A cysteine sits in a strand at the heart of this binding site, flanked by valine and aspartate, with isoleucines nearby. It belongs to the target, a DUF2642 domain-containing protein from Paenibacillus.

Target sequence: MQPNMQASMQPNMPPHMQPHMHHKPLVVHPVDHCVVETLKSLIGKCVLLETTRGKVEGIVCDCKPDHVILQCRGKNFYVRIFEIVWIMPE

The binder is a nanobody, which starts as: EVQVVESGGGLVQPGGSLRLSCAASGFTITNVYNHIAWYRQAPGNQHERVAIITSGGTTYYPDSVKGRFTISRDNAKNTGYLQMNSLKSEDTAVYYCARILVDIDIGERYDYWGQGTQVTVSS

Predicted starting complex, target first:
Amino acid sequence: MQPNMQASMQPNMPPHMQPHMHHKPLVVHPVDHCVVETLKSLIGKCVLLETTRGKVEGIVCDCKPDHVILQCRGKNFYVRIFEIVWIMPE
Amino acid sequence: EVQVVESGGGLVQPGGSLRLSCAASGFTITNVYNHIAWYRQAPGNQHERVAIITSGGTTYYPDSVKGRFTISRDNAKNTGYLQMNSLKSEDTAVYYCARILVDIDIGERYDYWGQGTQVTVSS
């Protein structure tokens, strides 16, 4: 888990929109549906991914809403979809 | 010897339904991602993957069949199924089941195919 406060700019936004919640906070988990569908279409195929931390190459073995599993030479890479910059099918 | 055998094809009227089965046996490796996929080929066309289901239960369908076809699996019987509803004449093809295994220890991919089952959608 990278530090979320020292490495990023704070959003210049109005106060949180949910001071009026009556039960519990609304939790939102954005899903990049188009990227997920693209990765699902590539299950079983070899891809090269550019991530924010470098490239990884492997066979797409599964894709969940928040990460994709690549198998590369006996290693599983659980790549967060949020960290993917581009996908290159081979 | 690995065997992959499709069944359930046949002749059906437009709007009808069929359920295809894909039985498999003989796999010797056990630490794998084990995916079941269905492909189809009509004369003069390239193979089209119409459904895949991963070991983890993730499914994918191309737009041509999405909402009409449903893939499922019964791991206890080592059998996959393709439920095809609202069939159209353009669904006429030979349907092939593929077993796609990716070895978790070494990362090698192994594909095993059946011989195919004919699906004909005609009045």

Every effect on binding described here comes from a model's assessment of a predicted interface, so structures and outcomes are computed, not measured. Each round mutates the parent sequence, the best design so far. Mutated residues are the nanobody's, the partners they touch are the target's, and numbering is sequential along each chain.

The first round tries T58D in CDR2. Thr58 rests against the target's Lys40 and hydrogen bonds to Asp62, Lys64 and the Cys63 backbone. The result is a large predicted loss. The model cannot place the nanobody reliably, plausibly because the new carboxylate would repel Asp62.

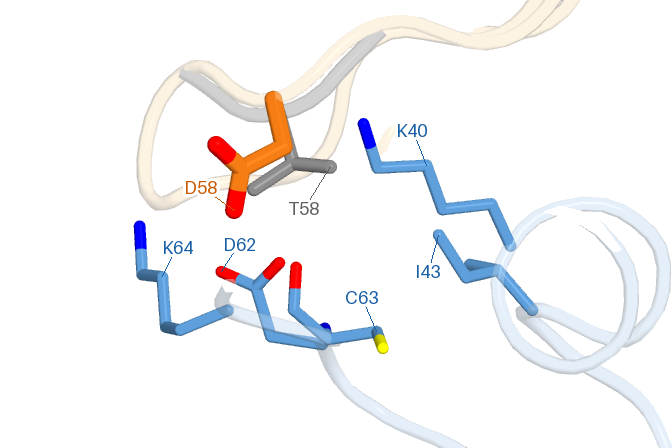
T58D is overlaid on the parent's pose, with the old side chain in gray, the new in orange, and target residues including Lys40, Asp62 and Lys64 in blue. These views use one predicted model apiece and draw its polar contacts as dashes; a bond that most other predictions lack is treated as absent in the text.

Next comes I104T/G107P in CDR3, where the Ile104 backbone bonds to target Gln71 and Gly107 only grazes the surface. Predicted binding is reduced. Thr104 adds contacts from Cys72 to Gly74, but the nanobody's Tyr33 loses Cys61 and its bond to Asn76. A reshaped loop may be disturbing its neighbors.

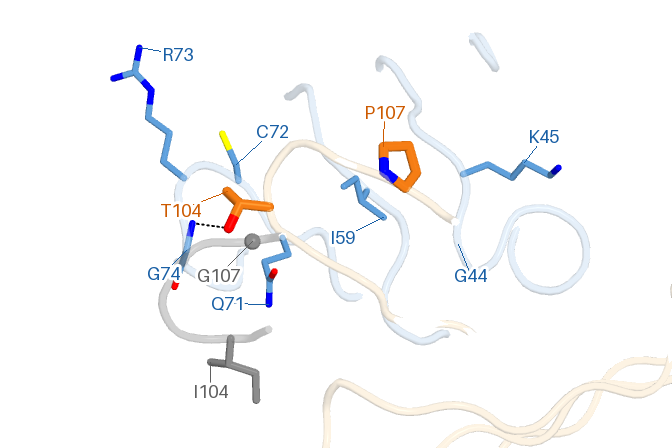
I104T/G107P is shown near target Ile59, Gln71 and Gly74.

Round three, T58L/Y60L, replaces Thr58 along with Tyr60, which lies against Lys40 and Ser41 on the target's helix. The calculation strongly disfavors the pair. No dependable complex emerges, perhaps because leucine supplies neither threonine's hydroxyl nor tyrosine's broad ring.

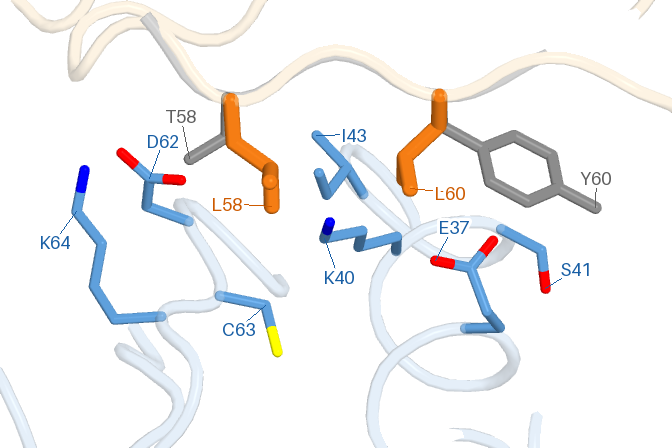
T58L/Y60L is overlaid on the parent's pose beside target Lys40, Ser41 and Asp62.

In Y33A/T59V/D105L, the CDR1 residue Tyr33 starts out touching target Cys61 and bonding to Asn76, while Thr59 and Asp105 are peripheral. By the model, this variant is less likely to bind. Ala33 hardly reaches Cys61, and the nanobody's Ile104 loses its bond to Gln71. The missing ring is a likely cause, though it is not tested alone.

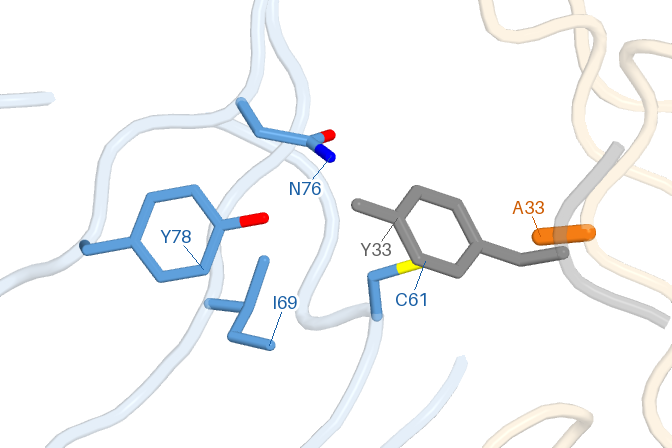
Y33A is shown with target Cys61, Ile69 and Asn76.

Round five makes R109K in CDR3, where arginine leans on target Gly44 and bonds to its backbone. This brings a predicted gain, and the variant becomes the parent sequence. Lysine keeps the charge and hydrogen bond while giving up the packing. Its slimmer tip may fit more easily, but the contacts offer no clear explanation.

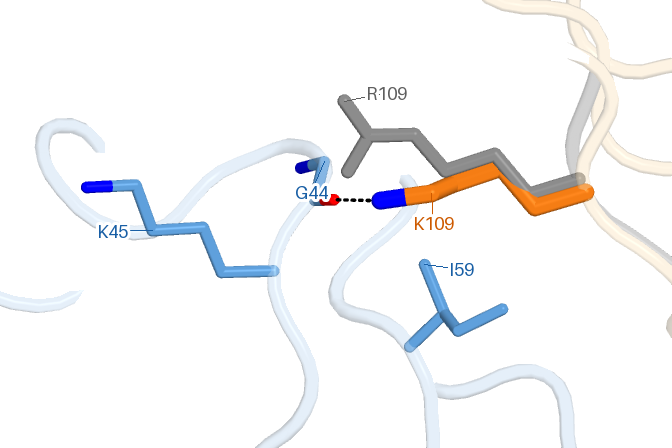
R109K is shown with target Gly44, Lys45 and Ile59.

T54S/G107S follows. Thr54 in CDR2 touches target Ile43 and bonds to Asp62, while Gly107 skims Ile59, Gln71 and Gly74. Predicted binding is improved, and both mutations are carried forward. Ser54 retains the Asp62 bond, and Ser107 now bonds to Gln71 and the backbones of Cys72 and Gly74. That network plausibly outweighs the bonds lost elsewhere to target Cys61 and Lys64, although either serine could contribute.

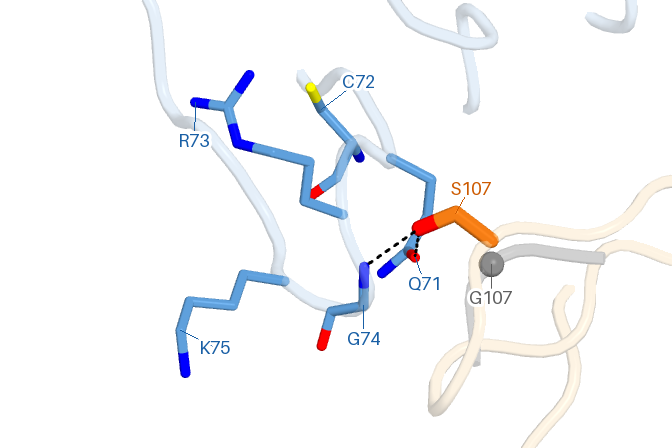
G107S is shown beside the target stretch from Gln71 to Lys75.

Round seven tests S54I/D103S, changing the serine bonded to target Asp62 and an aspartate that just brushes Gln71. The pair is predicted to be very harmful. With no reliable pose to inspect, one guess is that isoleucine crowds Asp62 while depriving it of a hydroxyl partner.

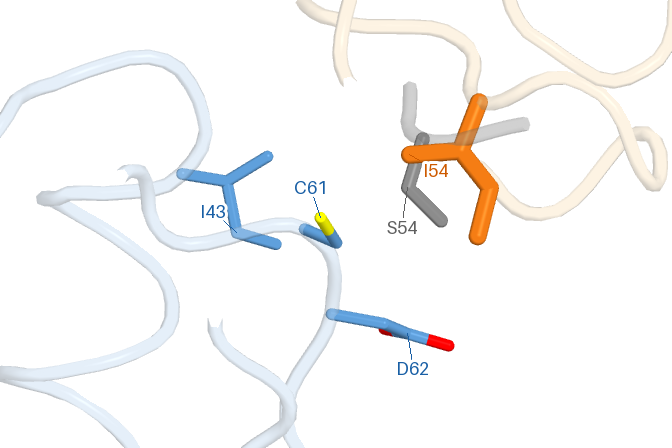
S54I is shown with target Ile43, Cys61 and Asp62.

Y33R/T58F/Y60L spans both sides of the site. Tyr33 meets target Cys61, Gln71 and Asn76, Thr58 bonds to Asp62, and Tyr60 covers part of the helix. Predicted binding falls sharply. The model finds no convincing arrangement, and with several established contacts altered together, the blame cannot be divided.

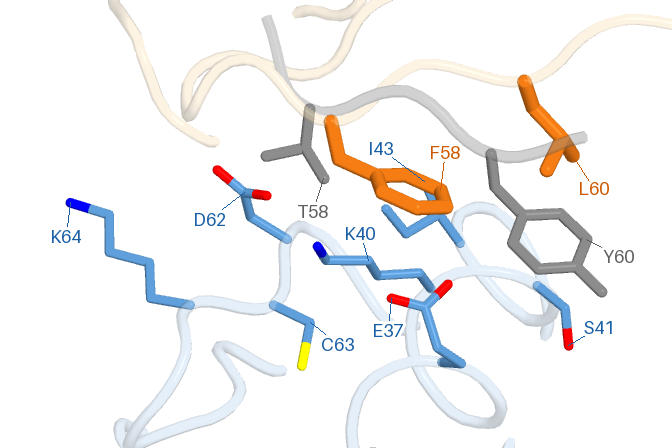
T58F/Y60L is shown with target Lys40, Ser41, Ile43 and Asp62.

Round nine makes H35L in CDR1, where histidine nestles against target Ile43 and Cys61. A large predicted loss follows. Leucine makes only glancing contact, and the nanobody's Tyr33 again loses Cys61 and its Asn76 bond. Even on this greasy patch, the flat, polar ring seems to fit better, and it may help position Tyr33.

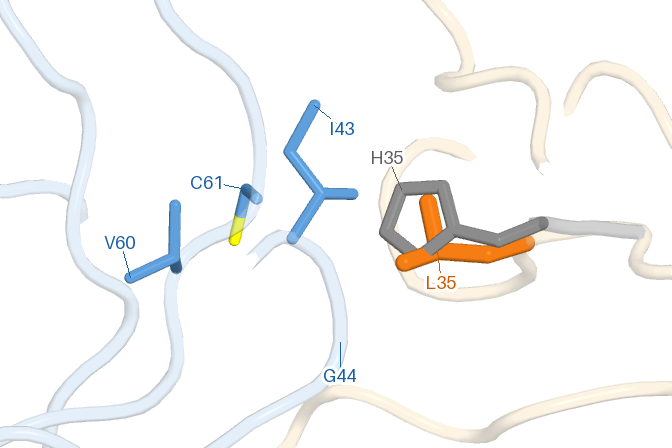
H35L is shown with target Ile43, Gly44, Val60 and Cys61.

Y33I/I104T/I106L changes that tyrosine, the isoleucine against target Gln71, and another at the edge of Gly74. The combination is heavily disfavored by the calculation. Ile33 still reaches Cys61 but not Gln71 or Asn76, Thr104 lacks the backbone bond to Gln71, and Leu106 has no lasting contact. Losing those hydrogen bonds probably contributes.

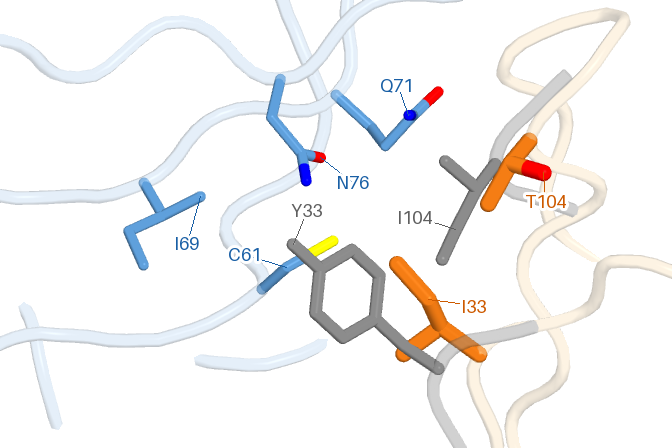
Y33I/I104T is shown with target Cys61, Gln71 and Asn76.

Round eleven is I29L/I106T/D111T. Ile106 lightly touches target Gly74, and the other two have no consistent partner. The calculation favors this variant, making it the new parent sequence. The new residues remain peripheral, but the nanobody's Ser107 adds a bond to the Arg73 backbone and Lys109 settles against Ile59, while Ile104 loses its packing against Gln71. The benefit may be indirect, through loop shape.

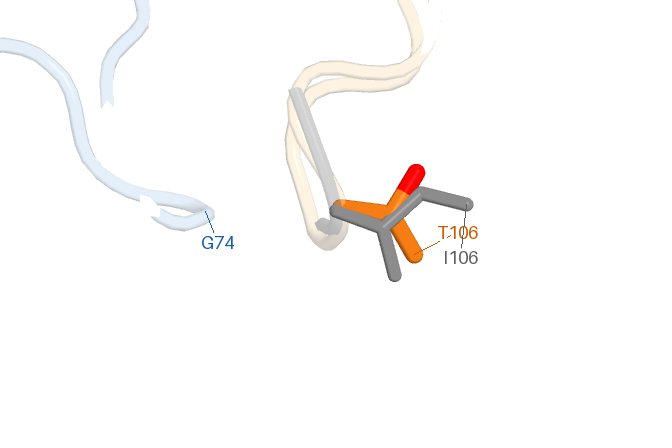
I106T is shown next to target Gly74.

S107D then replaces the serine bonded to target Gln71 and the backbone from Cys72 to Gly74. The model rates the variant far less likely to bind. It yields no trustworthy pose, possibly because aspartate is larger, charged and unable to donate a side-chain hydrogen bond to backbone carbonyls.

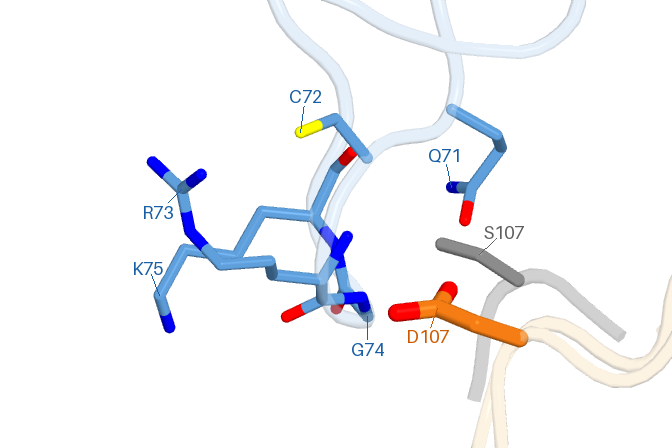
S107D is overlaid on the parent's pose beside target Gln71 to Lys75.

Round thirteen, Y60F/S107R/K109R, alters the same serine, the tyrosine on the target's helix, and the lysine contacting Gly44 and Ile59. Predicted binding is greatly reduced, and the nanobody's placement becomes uncertain. Arg109 was compatible with the starting complex, so suspicion falls more on a bulky arginine at 107, without proof.

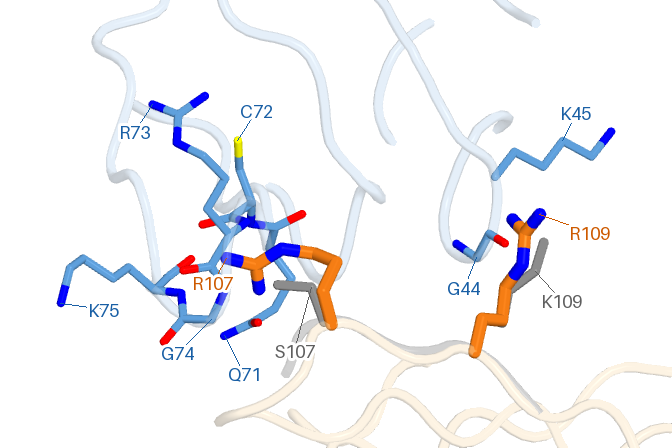
S107R/K109R is overlaid on the parent's pose near target Gly44, Lys45, Gln71 and Arg73.

With T58I/Y60L/I104N, the contacts in play are Thr58's bond to target Asp62, Tyr60's packing on the helix, and Ile104's backbone bond to Gln71. The predicted loss is severe, with no well-defined complex. Isoleucine keeps threonine's branching but lacks its hydroxyl, which may matter. However, every hydrophobic replacement at 58 has come with Y60L, so their effects are entangled.

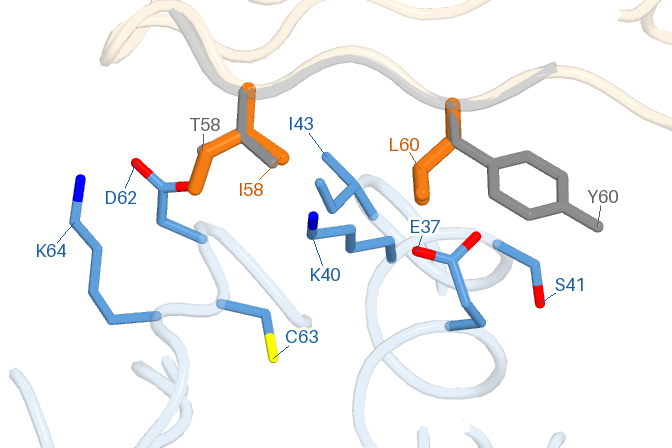
T58I/Y60L is overlaid on the parent's pose beside target Lys40, Ser41 and Asp62.

Round fifteen tries S107T/K109H, at the serine bonded along target Gln71 to Gly74 and the lysine bonded to Gly44. Together they are predicted to be highly harmful. Thr107 touches Cys72 and Arg73, and His109 touches Ile59, but neither keeps its hydrogen bonds. An extra methyl may misalign the hydroxyl, and histidine may lack lysine's reach.

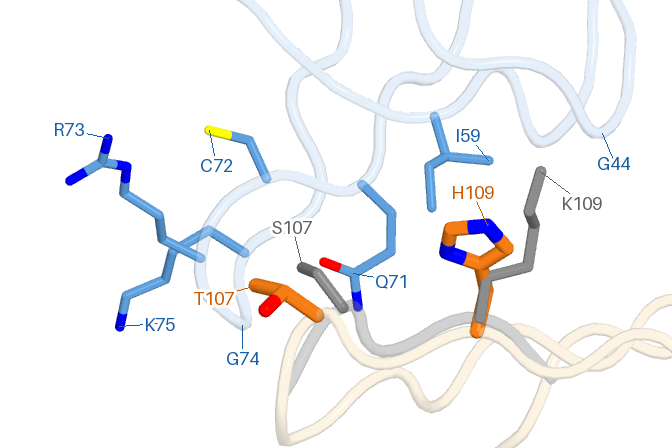
S107T/K109H is shown with target Gly44, Ile59, Cys72 and Arg73.

V102M lengthens a CDR3 side chain seated among target Ile59, Cys61 and Gln71. Predicted binding drops steeply. Methionine touches the same residues, but the nanobody's Ser107 loses its bonds to the Cys72 and Arg73 backbones, even as His35 regains one to Cys61. The added bulk may nudge CDR3 out of position.

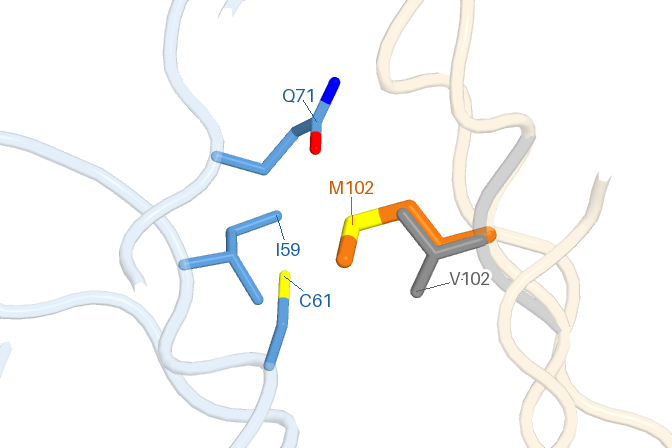
V102M is shown with target Ile59, Cys61 and Gln71.

Round seventeen pairs Y60F/D105Y, changing the ring against target Lys40 and Ser41 and an aspartate that skims Gly74. Predicted binding is essentially unchanged, and the parent sequence stays. Phe60 preserves the helix contacts and Tyr105 remains marginal, suggesting that the hydroxyl at 60 is dispensable.

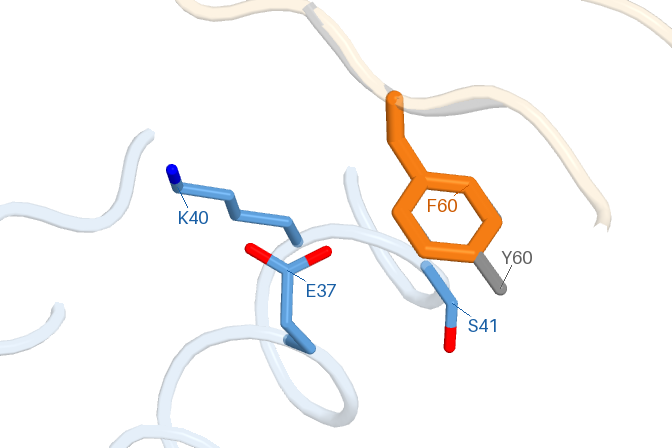
Y60F is shown with target Glu37, Lys40 and Ser41.

The best design is therefore the one from round eleven, carrying I29L/T54S/I106T/G107S/R109K/D111T. Its interface is modelled with confidence, and its predicted binding is far better than the starting nanobody's.

Final sequence: EVQVVESGGGLVQPGGSLRLSCAASGFTLTNVYNHIAWYRQAPGNQHERVAIISSGGTTYYPDSVKGRFTISRDNAKNTGYLQMNSLKSEDTAVYYCARILVDIDTSEKYTYWGQGTQVTVSS

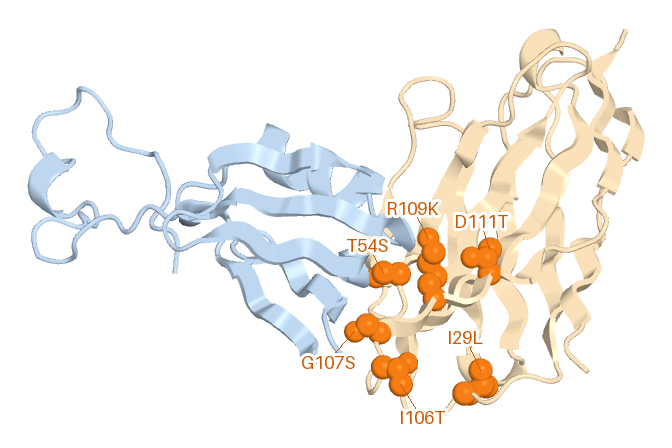
The final complex shows the target in pale blue and the nanobody in pale orange, with side chains that differ from the start as orange spheres.

The predictions favor a binder that fits closely over the target's Ile43, Ile59 and Cys61 and makes hydrogen bonds on either side. In the middle, that means the nanobody's compact Val102 and the rings of His35 and Tyr33, the latter also reaching target Asn76. On one side, small hydroxyl residues at binder positions 54 and 58 serve Asp62, and an aromatic ring at 60 covers the helix. In CDR3, Ser107 and the Ile104 backbone engage the target stretch beginning at Gln71, while Lys109 reaches Gly44.

The calculation disfavors aspartate at 58 or 107, extra bulk at 102, and leucine at 35. It also disfavors combinations that remove the ring at 33 or 60, put hydrophobic residues at 54 or 58, or go larger than serine at 107. Against this target, small, well-placed side chains that preserve the hydrogen bonds are expected to do more than added hydrophobic bulk.